The target is a ParA family protein from Cyanophyceae, possibly a single domain of it.

Target sequence: MIIAITALKGGVGKTTTAVHLAAYLQQKDQTLLIDADRNRSALIWAREEKLPFYVASQAGSTALIRKYPHIVVDTRAMPELDEFRDLAEGSDLLIIPTTPNHLDLDATLKAADQLAPSRLTTKFC

Starting nanobody, numbered sequentially like the target: QVQLVESGGGLVQPGRSLRLSCAASGYNIAKFMMAWYRQAPGKQRELVASILFGPLTYYADSVKGRFTISRDNGKNTVYLQMNSLKPEDTAVYYCNVNGLEYWGQGTQVTVSS

The two are predicted to dock like this:
Amino acid sequence: MIIAITALKGGVGKTTTAVHLAAYLQQKDQTLLIDADRNRSALIWAREEKLPFYVASQAGSTALIRKYPHIVVDTRAMPELDEFRDLAEGSDLLIIPTTPNHLDLDATLKAADQLAPSRLTTKFC
Amino acid sequence: QVQLVESGGGLVQPGRSLRLSCAASGYNIAKFMMAWYRQAPGKQRELVASILFGPLTYYADSVKGRFTISRDNGKNTVYLQMNSLKPEDTAVYYCNVNGLEYWGQGTQVTVSS
Repeated sequence: MIIAITALKGGVGKTTTAVHLAAYLQQKDQTLLIDADRNRSALIWAREEKLPFYVASQAGSTALIRKYPHIVVDTRAMPELDEFRDLAEGSDLLIIPTTPNHLDLDATLKAADQLAPSRLTTKFC
Repeated sequence: QVQLVESGGGLVQPGRSLRLSCAASGYNIAKFMMAWYRQAPGKQRELVASILFGPLTYYADSVKGRFTISRDNGKNTVYLQMNSLKPEDTAVYYCNVNGLEYWGQGTQVTVSS
């Protein structure tokens, strides 16, 4: 299962959402969080705190991806339109947080649990 | 079963260009990750470039600015455009998906005067 996380603007809790989702999924099966954002917020977080899941850069993740049933990708904010389409097409779930709201996160986690193998799903939080 | 076929290698002079192709079957390249690796004689295989989804590209420092990874989802094919080739780029080039342990024969690139 591959989940991509992006945002329409900065400051909406994109990286926090990615970390919490990865922690939730790790309780279910082995989870990799890929930090694909240039500011490296997820990698910095992992260096400063012990996280229950593995965090890698895009370069470091290339040989690891096949080993993890759950993959969460923390992408850059404000993607171009064709980037947005590519993220939606390439993931099982594309999450776009709009505010840092824990109630929306719970709904998002339930949708991730329900993902059968076949459909692209976009969630605004 | 995933099958990857690399092509487009050859013998070229320094400063010239080549475009490598990787045709995939049994895997939808739009789904996640494709990568190009290379292996020179007596060296370990090294990551050259990767494309994650579509917009997320990575390049090794030795090729950054000279090589471009791209994909055509309609043809299920990934490309590596190699410009300003140097003798140090001489290697067998392999494509890979999601870090699978299956490696094809690769395509030989030789940069020599």

Every structure and binding verdict here comes from computation, and none from experiment.

Is any binding benefit predicted from the nanobody mutations Phe32Ser/Gly54Ser/Leu56Arg? None: they are a major liability, leaving no reliable pose. In CDR1, Phe32 lay against the target's Ile2, Ile65, Ile71 and Val73, while Leu56 in CDR2 met its Ala36 and Thr75. Putting polar groups on these largely nonpolar surfaces is a plausible cause, though the mutations share the blame.

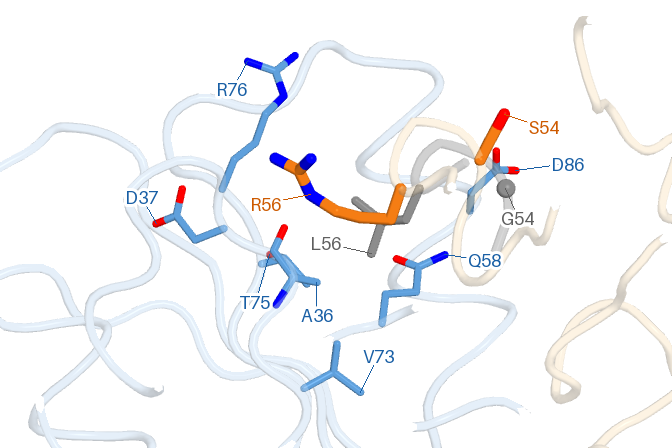
Leu56Arg and Gly54Ser near the target's Ala36, Thr75 and Asp86, with old side chains gray, new ones orange and target residues blue. In every panel, a dashed line is a polar contact in that particular model; the text goes by what most predictions agree on, which may be fewer bonds.

Where does Phe53Pro/Leu100Phe land relative to the starting design? Far below it in predicted binding, again without a trustworthy pose. Leu100 in CDR3 only grazed the target, but Phe53 in CDR2 sat among its Ile2, Ala4, Val73, Leu87, Gly90 and Ser91. Proline probably cannot fill that hydrophobic pocket between strands and helix.

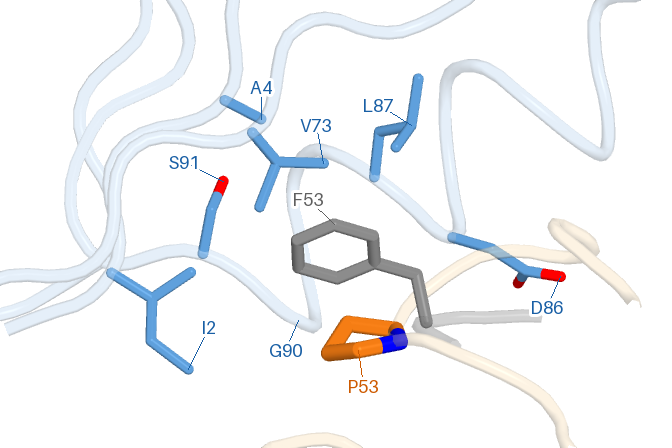
Phe53Pro with the target's Ala4, Val73, Leu87 and Gly90.

Is Phe32Tyr/Met33Gln/Gly54Ser expected to raise or lower affinity? It is expected to lower it. Gln33 keeps methionine's contacts with the target's Thr62 and Ile65, and new hydrogen bonds link Gln33 to the Thr62 backbone and Ser54 to the target's Asp86. However, Tyr32 finds no stable contact and Phe53 loses part of its pocket. The polar gains seem not to repay the lost packing.

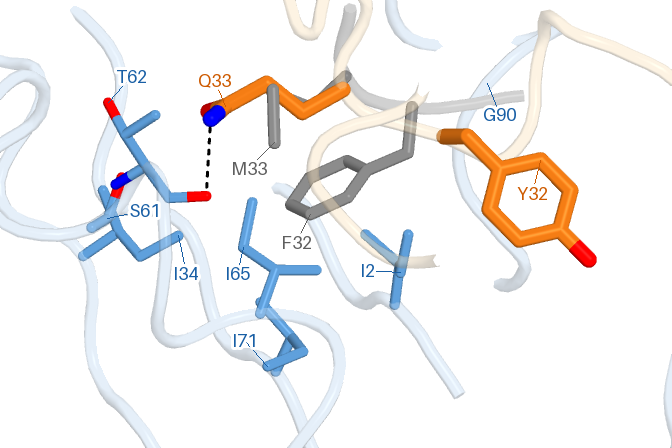
Phe32Tyr and Met33Gln with the target's Ile2, Thr62 and Ile65.

What is Thr57Tyr likely to do to binding? Likely nothing. Either side chain at this CDR2 position only brushes the target's Gln58, so the ring adds little. The starting design remains the current lead.

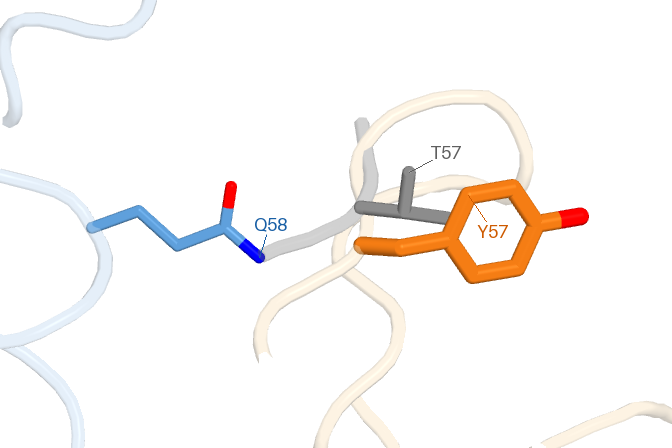
Thr57Tyr beside the target's Gln58.

Is Lys31Asn/Pro55His an improvement over the current lead? Yes, a predicted improvement, and both mutations are carried forward. In CDR1, position 31 trades a salt bridge with the target's Asp92 for a hydrogen bond to its Gly90 backbone. In CDR2, Pro55 touched only the target's Glu83, whereas His55 also reaches Leu87 and hydrogen-bonds to Asp86. A polar ring seems well suited to this acidic, partly greasy helix, although its effect is not isolated. Meanwhile, the nanobody's Leu52 takes over the target's Ile2 from Phe32.

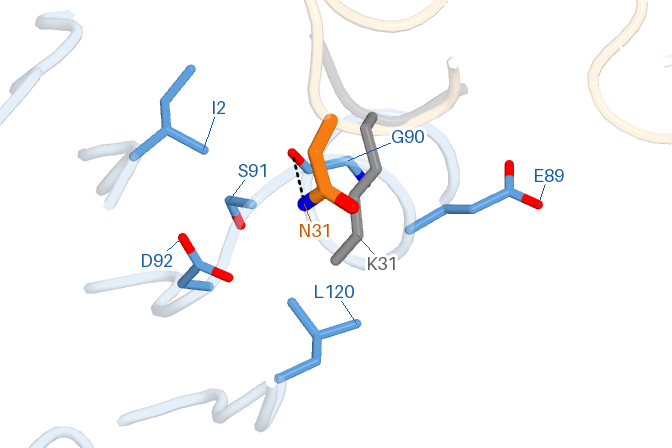
Lys31Asn with the target's Gly90 and Asp92.

Does Ser50Tyr damage binding? It does: predicted binding suffers badly. The small CDR2 serine hydrogen-bonded to the target's Gln58 and Thr62. Tyrosine bonds to the backbone of Gln58 and Ala59, but the pose shifts, pulling the nanobody's Leu52 off Ile2 and Val73, and its Leu56 off Ala36. There is probably too little room for a ring against this helix.

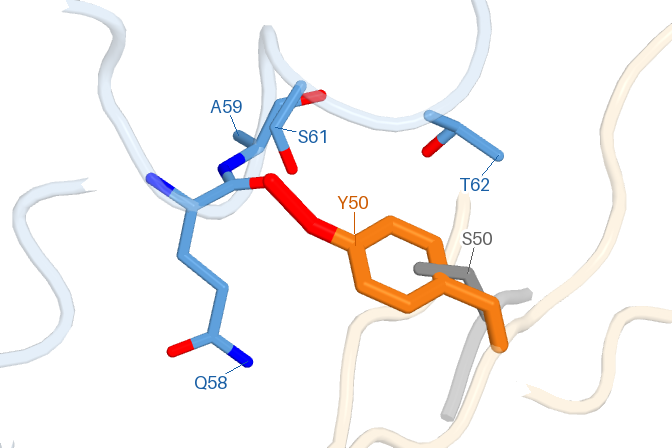
Ser50Tyr with the target's Gln58, Ala59 and Thr62.

Does Gly99Glu bring any binding benefit? None, it is a predicted liability. The backbone of this CDR3 glycine hydrogen-bonded to the target's Arg66. Glutamate looks like a natural partner for arginine, yet hardly touches it. The backbone bond disappears, as does the nanobody's Asn98 contact with Ile65, suggesting that glycine lets the loop sit close.

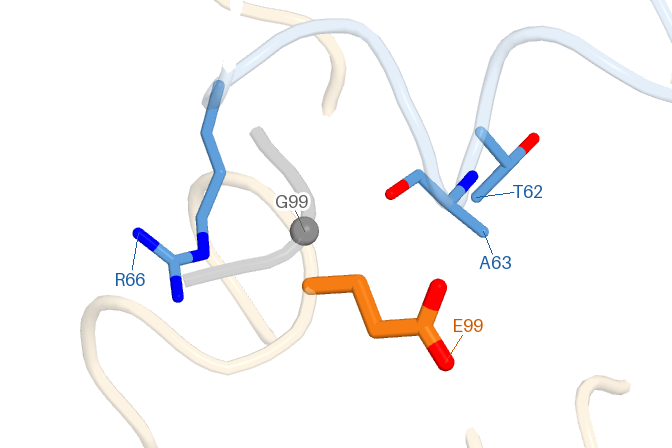
Gly99Glu with the target's Thr62, Ala63 and Arg66.

Where does Leu100Asn land relative to the current lead? Above it in predicted binding, so it becomes the lead. Leucine rested against the target's Arg66, while asparagine only skims Arg66 and Phe124. The contacts do not explain the gain, though a polar residue may be more comfortable at this edge of the interface.

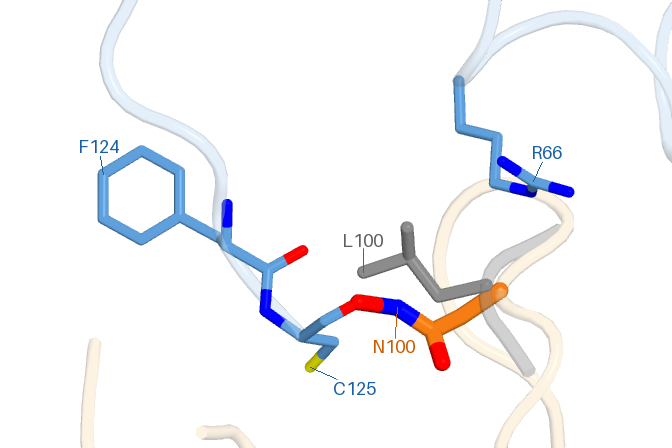
Leu100Asn with the target's Arg66 and Phe124.

Should Phe32Ile/Leu56Ile/Thr57Tyr enhance or reduce affinity? It is expected to enhance it, and all three mutations stay. Phe32 had been leaning on the target's Phe124, but Ile32 settles against Ile2 and Gly90. Ile56 keeps the Ala36 contact and the backbone hydrogen bond to Gln58, and adds Thr75. Tyr57 remains peripheral. Asn31 loses its hydrogen bond, while framework residues Tyr37 and Leu47 gain contacts with the target's Thr62 and Ala59, respectively. Better-fitting branched side chains are a reasonable explanation, but neither isoleucine is tested alone.

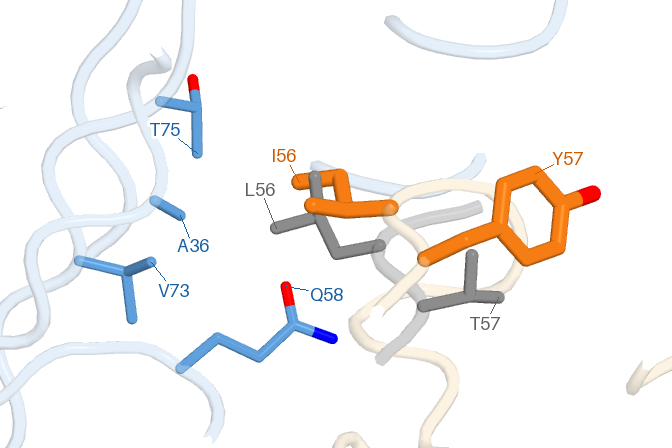
Leu56Ile and Thr57Tyr with the target's Ala36, Gln58 and Thr75.

What is Ile32Phe/Gly54Thr likely to do to binding? Likely diminish it. The restored phenylalanine has no lasting contact where isoleucine met the target's Ile2 and Gly90. Thr54 hydrogen-bonds to Asp86, which glycine scarcely reached, but the neighboring Phe53 loses the target's Ala4. That also happened in the Phe32Tyr/Met33Gln/Gly54Ser step, hinting that a side chain at 54 unsettles the pocket.

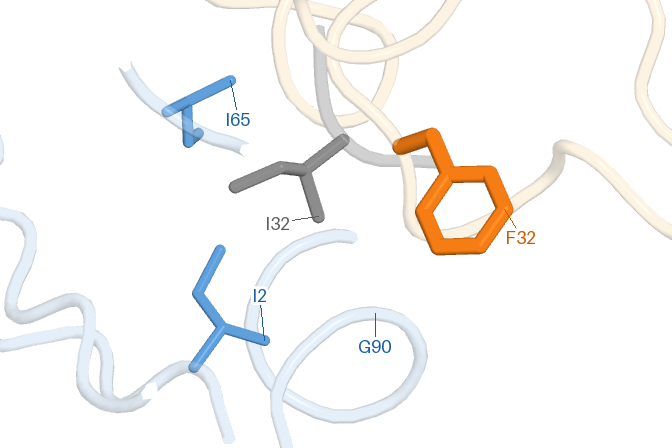
Ile32Phe with the target's Ile2, Ile65 and Gly90.

Does Ser50Gln/His55Thr improve on the current lead? No, it is a large step backward in predicted binding. Gln50 makes extra hydrogen bonds along the target's Gln58 and Thr62 helix, but the nanobody's Met33 and Leu47 lose contacts there. Thr55 still touches the target's Glu83 and Asp86, yet lacks histidine's hydrogen bond and its reach to Leu87. Crowding at 50, shortening at 55, or both could be responsible.

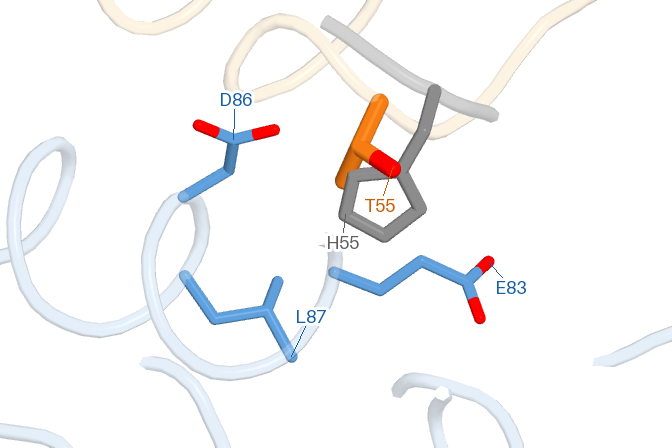
His55Thr with the target's Glu83, Asp86 and Leu87.

Does Ala30Gly/Asn98Asp harm binding? It doesn't: predicted binding is stable, and the lead is unchanged. Position 30 in CDR1 stays at the fringe, near the target's Ile2 and Gly90. Asp98 keeps the Ile65 contact and the backbone-to-backbone hydrogen bond with Arg66, and rests against that arginine without forming a salt bridge.

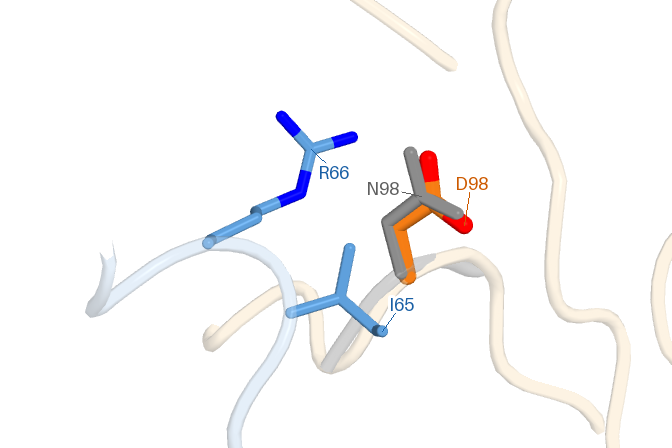
Asn98Asp with the target's Ile65 and Arg66.

Is there any binding benefit from Met33Thr/Tyr57Asn? None, the pair is predicted to be a severe liability. Met33 spanned the target's Gln58, Thr62 and Ile65, and the shorter threonine misses Gln58. Position 57 makes only glancing contact either way. Lost coverage of the helix is the likelier cause, although so small a contact change hardly explains so large a drop.

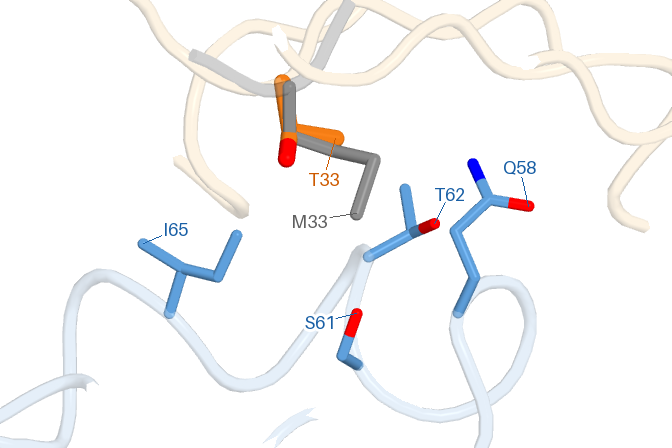
Met33Thr with the target's Gln58, Thr62 and Ile65.

Where does Phe53Trp fall relative to the current lead? Far below it in predicted binding. Tryptophan touches the same target residues, Ala4, Val73, Leu87 and Gly90, and even hydrogen-bonds to the Gly90 backbone. But the nanobody's His55 loses Leu87, and its Met33 and Leu52 lose Gln58. The larger ring appears to fit only at its neighbors' expense.

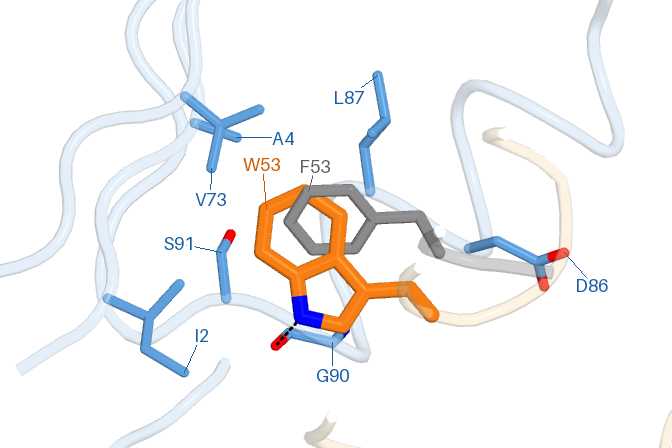
Phe53Trp with the target's Ala4, Val73, Leu87 and Gly90.

Is Asn98Asp alone expected to enhance or reduce affinity? Neither, and asparagine stays. Both residues touch the target's Ile65 and hydrogen-bond to Arg66 through the backbone, an interaction that should depend little on side-chain charge.

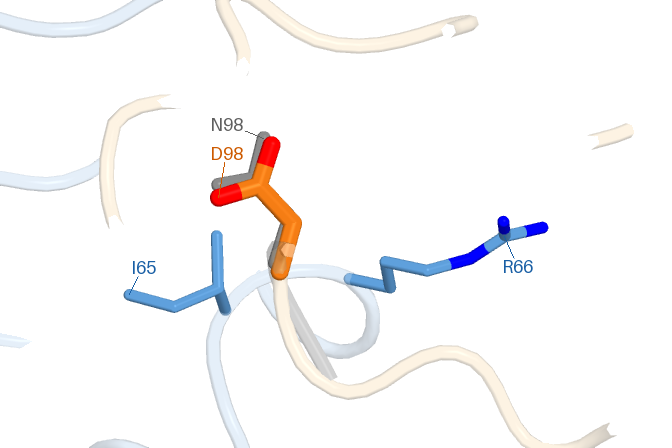
Asn98Asp beside the target's Ile65 and Arg66.

What is Tyr58Phe likely to do to binding? Likely nothing, so tyrosine is retained. Either ring at this CDR2 position lies against the target's Gln58 and Ala59, making the hydroxyl look dispensable.

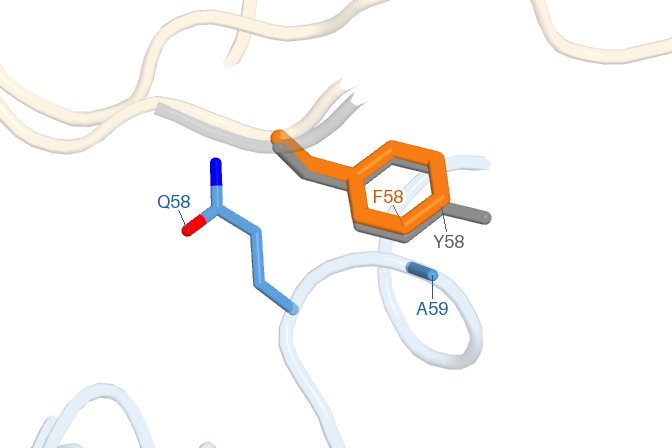
Tyr58Phe with the target's Gln58 and Ala59.

The best design carries Lys31Asn/Phe32Ile/Pro55His/Leu56Ile/Thr57Tyr/Leu100Asn. It has a confidently modelled interface and is predicted to bind far better than the start.

Final sequence: QVQLVESGGGLVQPGRSLRLSCAASGYNIANIMMAWYRQAPGKQRELVASILFGHIYYYADSVKGRFTISRDNGKNTVYLQMNSLKPEDTAVYYCNVNGNEYWGQGTQVTVSS

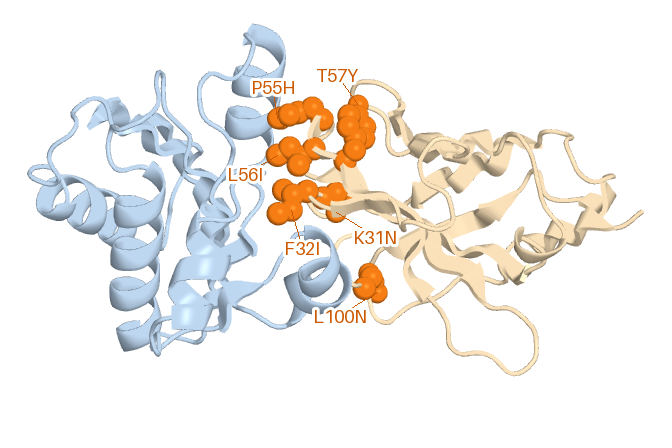
The final complex, with the target pale blue, the nanobody pale orange and side chains that differ from the start as orange spheres.

For this target, the predictions favor a closely fitted, largely hydrophobic interface centered on CDR2. Phenylalanine at nanobody position 53 fills the pocket of Ala4, Val73, Leu87 and Gly90, with glycine beside it at 54. The best combination also has histidine at 55 against the acidic helix, isoleucine at 32 against Ile2 and Gly90, and isoleucine at 56 against Ala36 and Thr75, though these were only tested alongside other mutations.

Along the target's Gln58 to Arg66 stretch, the models favor a long methionine at nanobody position 33 and a small serine at 50, and accept either tyrosine or phenylalanine at 58. In CDR3, they prefer glycine at 99 and asparagine over leucine at 100, while Glu101 keeps its salt bridge to the target's Arg66. Positions 30, 57 and 98 tolerate some change. The main things to avoid are extra bulk at 50 or 53, glutamate at 99, and new hydrogen bonds bought at the cost of existing packing.